Scientist: The target is sulfopyruvate decarboxylase from a Deltaproteobacteria bacterium: MKDSVVHEVVDSLKEAGVKFVSYLPDSWFKKIYFRFLDDPDFITRPVSNEGVGVGLCCGAWLGGMKAVMLMENTGVRMACDQLARLGMSVGLPCFMIIPYRGDIGDKPTYAVAHGKTMLPVLEALQIPYLIVRDEGQIRQGIRRCLTTLSATNYHVALIMGAEVCVEDL

The starting nanobody, numbered sequentially along its chain, is: QVQLQESGGGLVQAGGSLRLSCKASGINLISYSTTWYRQAPGKERELVALILPGGSTITVDSVKGRFTISRDNVQNTVYLEMNNLKPEDTAVYYCNAVNPESIADYWGQGTQVTVSS

Backbone model:
């Protein structure tokens, strides 16, 4: 990921008032995690399970903090129960930023299942999403997602395409 | 040329009903997230309801149970059915369509809804 994209993501989240960051490591987002860990304006927590990360972000929202969960698109499948229970039954939202692994133009091996299932699962969970494919879209995308989340009290996903995540696509 | 045209607004007494329409040309709304916003005088524009490309809908708590968003794919039109209208529903209602694949969006010019007590 280009340093300019890393700066744009972090700065846009800070400007939107995001204070809490949960993440499960993904190779496309490696540079971002160190920026959050080093910034005292963020409370940053790595997790070993995407469902726990969703739960932490929903808890931060209850505590009056804007939060974000960073996870690979596998995490949408892994967190289905938590997303459904917290979002549909309890009414607690989680903002997610997700790399679009297995999209057209990605390396096909292990990512094929991620690319085929992410959008259908988001639709089944009734989760609005936007896909960012250009660096200039990041700030607007984050702002629109957080505005929608605040208005609906429901999960929203920002999906980052390989065009912004990968330097040599 | 992409256009969104809202219609169906007007003056109605409290407890009444209206159906707003957002007809699109130049795009196919089945591929878009379509949202109704409203703006009362002196207030910021606020989200009211949205429909996803897959047909799932979300409404905000203040209108839940009274407003229903729907889409007719043949007519390429999104509706907002507004029942049990209250004076606080008075606003200009705007249709917005966003392609989630590109974040390109389009706005209609708005339709006035006025609810008298």

Every structure and effect on binding discussed here is computed rather than measured.

What does L52->V/G54->F do in the binder's CDR2?

Colleague: L52 lies against target E123, Q126 and P128, and G54's backbone hydrogen-bonds to E123. The variant comes out behind in the prediction. It has no reliable placement, so new contacts are unknown. Valine may be too short, or phenylalanine poorly accommodated.

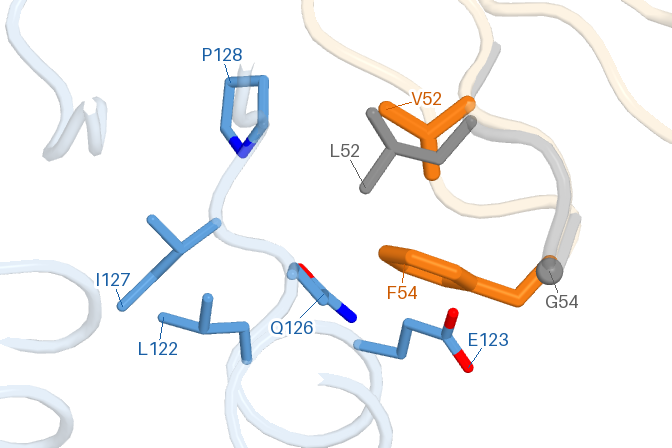
L52->V/G54->F is shown near target E123, Q126 and P128, with old side chains gray, new ones orange and target residues blue. These views use one predicted model apiece and draw its polar contacts as dashes; the text goes by what most predictions agree on, which may be fewer bonds.

Scientist: What about P53->H/S102->Y/D105->Y?

Colleague: P53 in CDR2 grazes target E123. In CDR3, S102's backbone hydrogen-bonds to target Q137, and D105 forms a salt bridge with R144. The prediction puts this variant behind, without a dependable pose. Losing the charge pair may matter, but the edits cannot be separated.

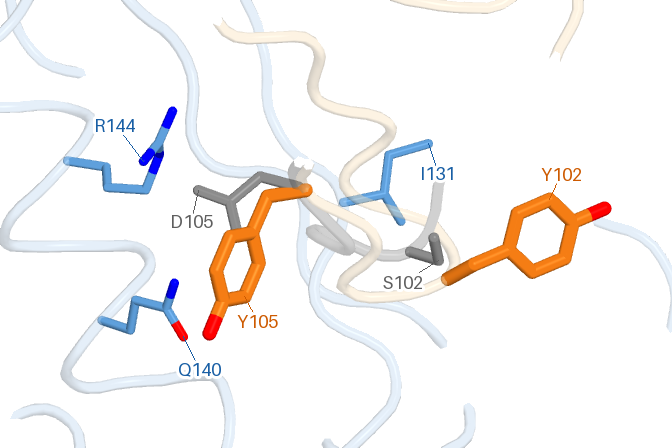
D105->Y and S102->Y are overlaid on the earlier design's pose beside target I131, Q140 and R144.

Scientist: And E101->M alone?

Colleague: This CDR3 glutamate touches target I131 and pairs with R133. Methionine comes out behind, its placement uncertain. It offers similar length without charge, which suggests that the salt bridge contributes.

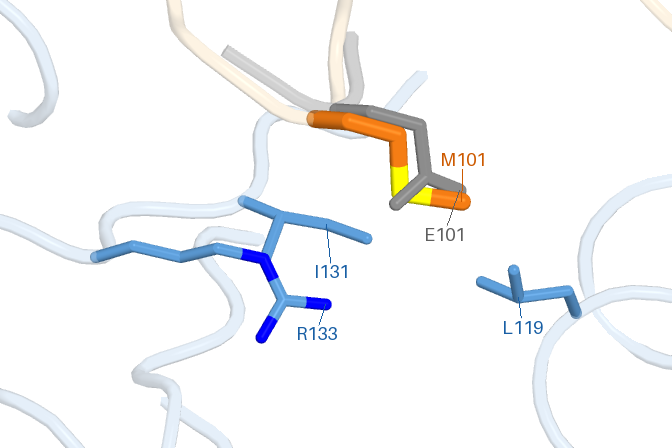
E101->M appears with target L119, I131 and R133.

Scientist: How does I58->N fare?

Colleague: I58, in CDR2, rests against target P128 and T152. Asparagine falls behind in the prediction. Its contacts are unresolved, but a polar amide probably suits that patch less than a hydrocarbon does.

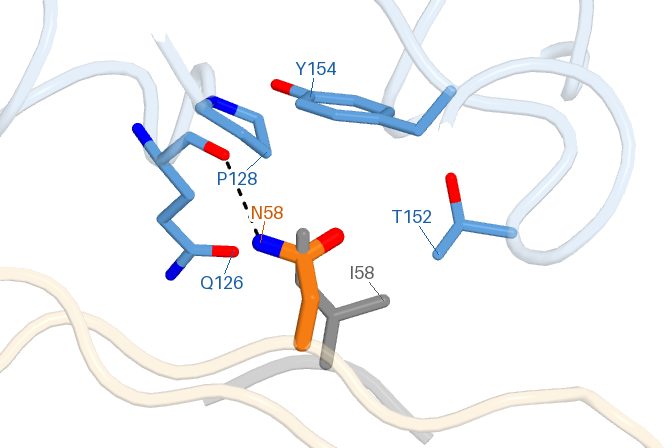
I58->N is drawn beside target P128, T152 and Y154.

Scientist: What happens with E101->L/I103->Q?

Colleague: E101 pairs with target R133, while its CDR3 neighbour I103 covers the target's L130, I131 and V132. This variant comes out behind, with no trustworthy pose. Removing the charge, putting an amide against a hydrophobic strand, or both could be responsible.

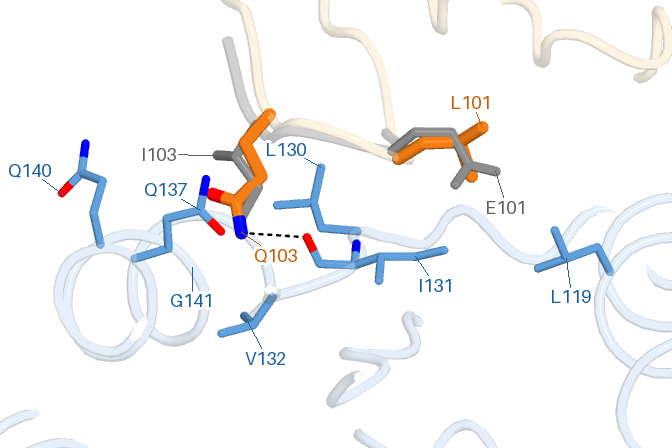
E101->L/I103->Q is shown with target L130, I131, V132 and Q137.

Scientist: And L52->Y/I58->Y?

Colleague: Both aliphatic residues touch target P128, with L52 also reaching E123 and Q126, and I58 reaching T152. The tyrosines land behind in the prediction. Their placement is unclear, though two large rings might crowd the proline.

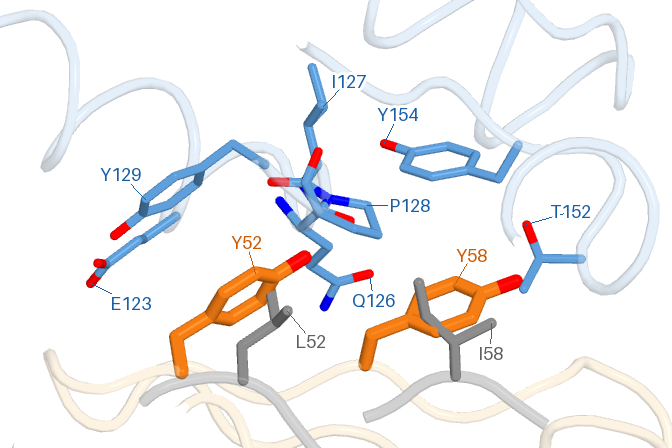
L52->Y/I58->Y appears near target E123, P128 and T152.

Scientist: What does P100->A/E101->W give?

Colleague: P100 in CDR3 leans on target Y129 and shares a backbone hydrogen bond with I131, beside E101's bridge to R133. The variant comes out behind and cannot be placed confidently. Alanine may loosen the loop, while tryptophan trades charge for bulk.

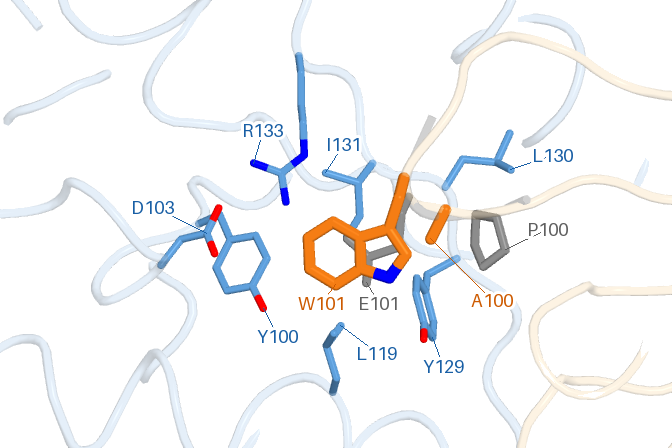
P100->A/E101->W is overlaid on the earlier design's pose near target Y129, I131 and R133.

Scientist: How about G54->Y/S56->G?

Colleague: G54 meets target E123 through its backbone, and S56 touches Q126. This pair comes out ahead in the prediction and becomes the parent sequence. Y54 now lies against E123, which binder L52 no longer touches, and G56 makes no lasting contact. The ring may add useful surface while glycine lets CDR2 adjust, but neither edit is isolated.

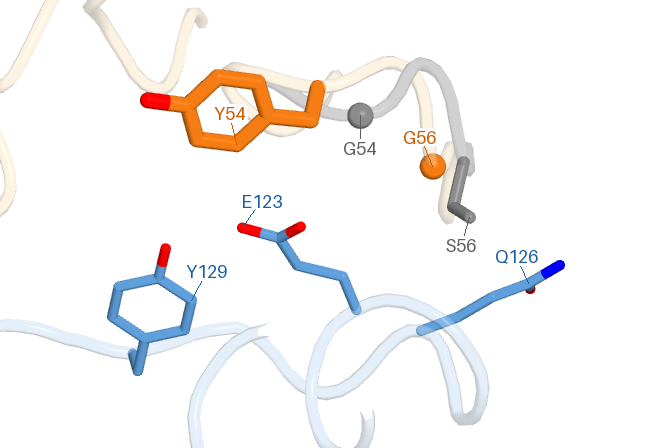
G54->Y/S56->G is drawn with target E123, Q126 and Y129.

Scientist: What does N96->Q do?

Colleague: In the parent sequence, this CDR3 asparagine only brushes target R144. Glutamine comes out behind, with no reliable pose. So faint a contact does not explain the result.

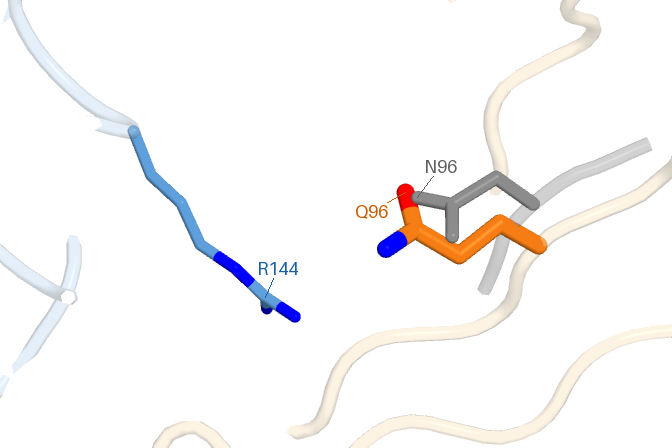
N96->Q is shown beside target R144.

Scientist: And I58->V/N99->F?

Colleague: I58 sits on target P128 and T152, whereas N99 in CDR3 has no consistent partner. The prediction leaves this variant far behind, its contacts undetermined. Either thinner packing at 58 or a ring disturbing CDR3 could contribute.

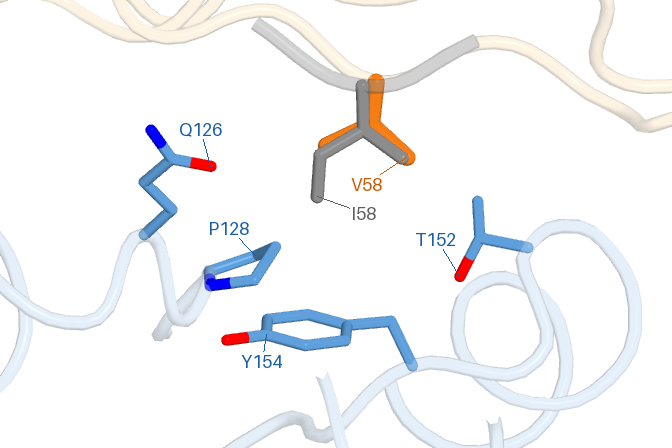
I58->V appears beside target P128, T152 and Y154.

Scientist: What about Y54->F/E101->L?

Colleague: Y54 contacts target E123, and E101 bridges to R133. Together the edits come out far behind, without a credible placement. Losing the charge fits the earlier results at 101, although the missing tyrosine hydroxyl may also matter.

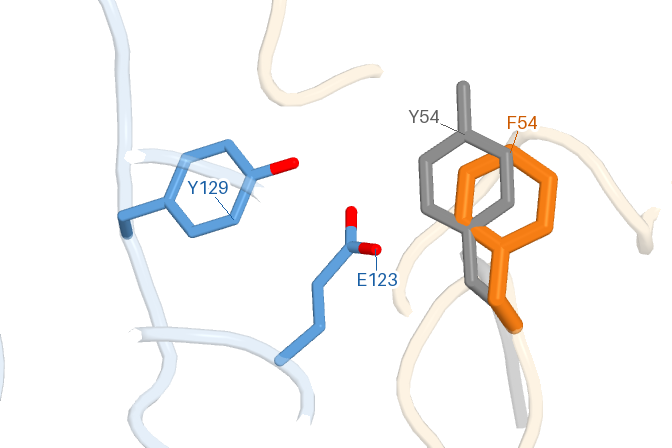
Y54->F is drawn with target E123 and Y129.

Scientist: How does S33->E fare?

Colleague: S33, in CDR1, has no stable contact with the target. Glutamate comes out far ahead in the prediction and joins the parent sequence. E33 forms a salt bridge with target R144, while binder V98 gains a contact with L130 and P100 loses one. The longer, acidic side chain probably reaches a positive charge that serine cannot.

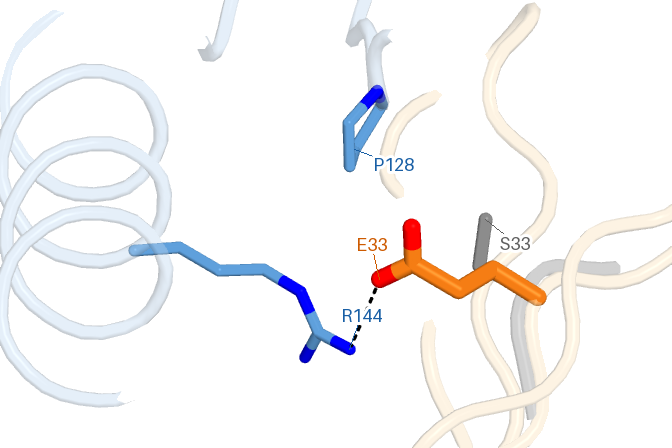
S33->E is shown near target P128 and R144.

Scientist: And I58->V by itself?

Colleague: I58 still spans target P128 and T152. Valine comes out far behind the parent sequence. It keeps T152 but loses P128, suggesting that isoleucine's extra carbon supplies the reach to the proline ring.

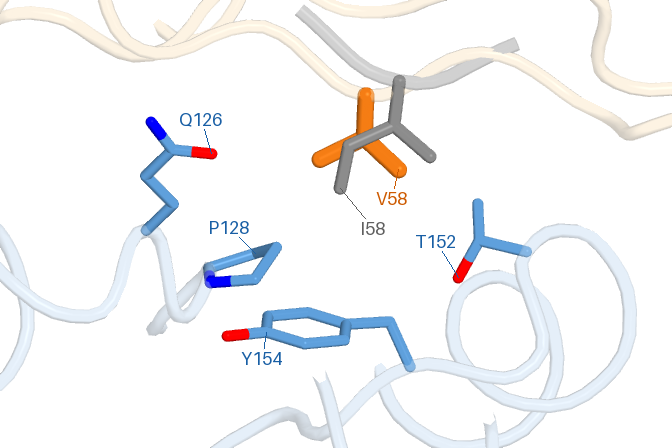
I58->V appears with target Q126, P128, T152 and Y154.

Scientist: What happens with I30->S/I103->T/D105->E?

Colleague: I30 in CDR1 has no persistent target contact. I103 touches target L130, I131, V132 and Q137, and D105 pairs with R144. The prediction puts this variant ahead, so all three edits enter the parent sequence.

T103 gives up I131 but keeps the other contacts and hydrogen-bonds to Q137. E105 retains the salt bridge, S30 stays unengaged, and binder V98 loses L130. Threonine may suit this boundary between hydrophobic and polar surface, though no single edit can take the credit.

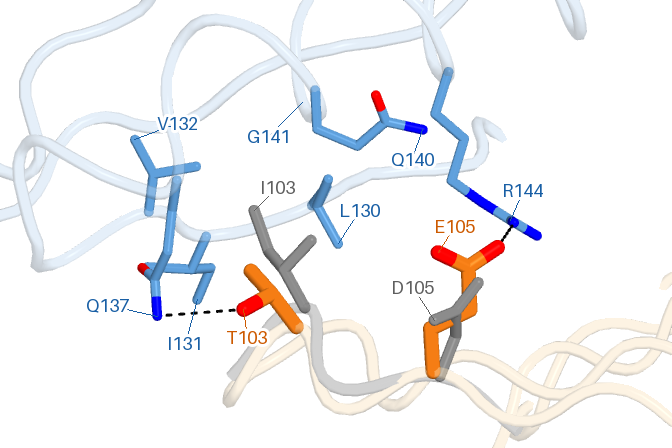
I103->T and D105->E are drawn near target L130, V132, Q137 and R144.

Scientist: What about E33->Y/P100->V/T103->M?

Colleague: E33 pairs with target R144, P100 meets Y129 and I131, and T103 contacts L130, V132 and Q137. This variant comes out behind in the prediction.

Y33 lies along target P128, Y129 and L130 and hydrogen-bonds to Y129's backbone, but the salt bridge is gone. V100 preserves proline's contacts. M103 touches Q137, Q140 and G141, losing the strand and the hydrogen bond. The new packing apparently does not repay those losses.

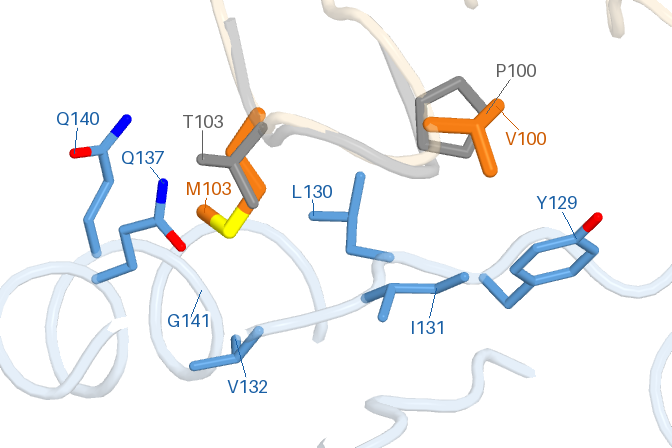
T103->M and P100->V appear with target Y129, I131, Q137 and Q140.

Scientist: Which design is best overall?

Colleague: The one carrying I30->S/S33->E/G54->Y/S56->G/I103->T/D105->E comes out far ahead of the start, with a confidently predicted interface: QVQLQESGGGLVQAGGSLRLSCKASGINLSSYETTWYRQAPGKERELVALILPYGGTITVDSVKGRFTISRDNVQNTVYLEMNNLKPEDTAVYYCNAVNPESTAEYWGQGTQVTVSS

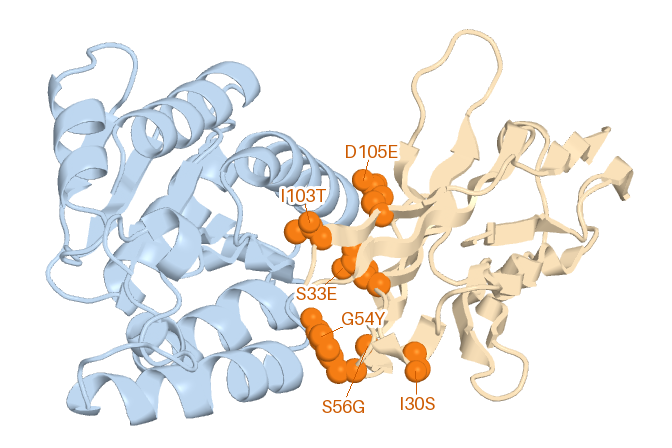
The final complex shows the target in pale blue and the binder in pale orange, with side chains that differ from the start as orange spheres.

Scientist: What does this target want from a binder?

Colleague: The predictions favor acidic side chains at binder positions 33 and 105 around target R144, with N96 adding a hydrogen bond. E33 is the clearest single gain.

Along the target strand, they favor a backbone hydrogen bond from position 100 to I131, and a compact residue at 103, such as threonine, that touches L130 and V132 while bonding to Q137. Around target P128, the preferred arrangement is aliphatic L52 and I58, with Y54 against E123 and Y129 and hydrogen-bonded to I127's backbone. Framework L47 and V60 cover target A151.

The predictions argue against shortening I58, making it polar, or lengthening N96. Variants that remove an acid at 33, 101 or 105 all fall behind, although most carry other edits and E101 is not among the final modelled contacts.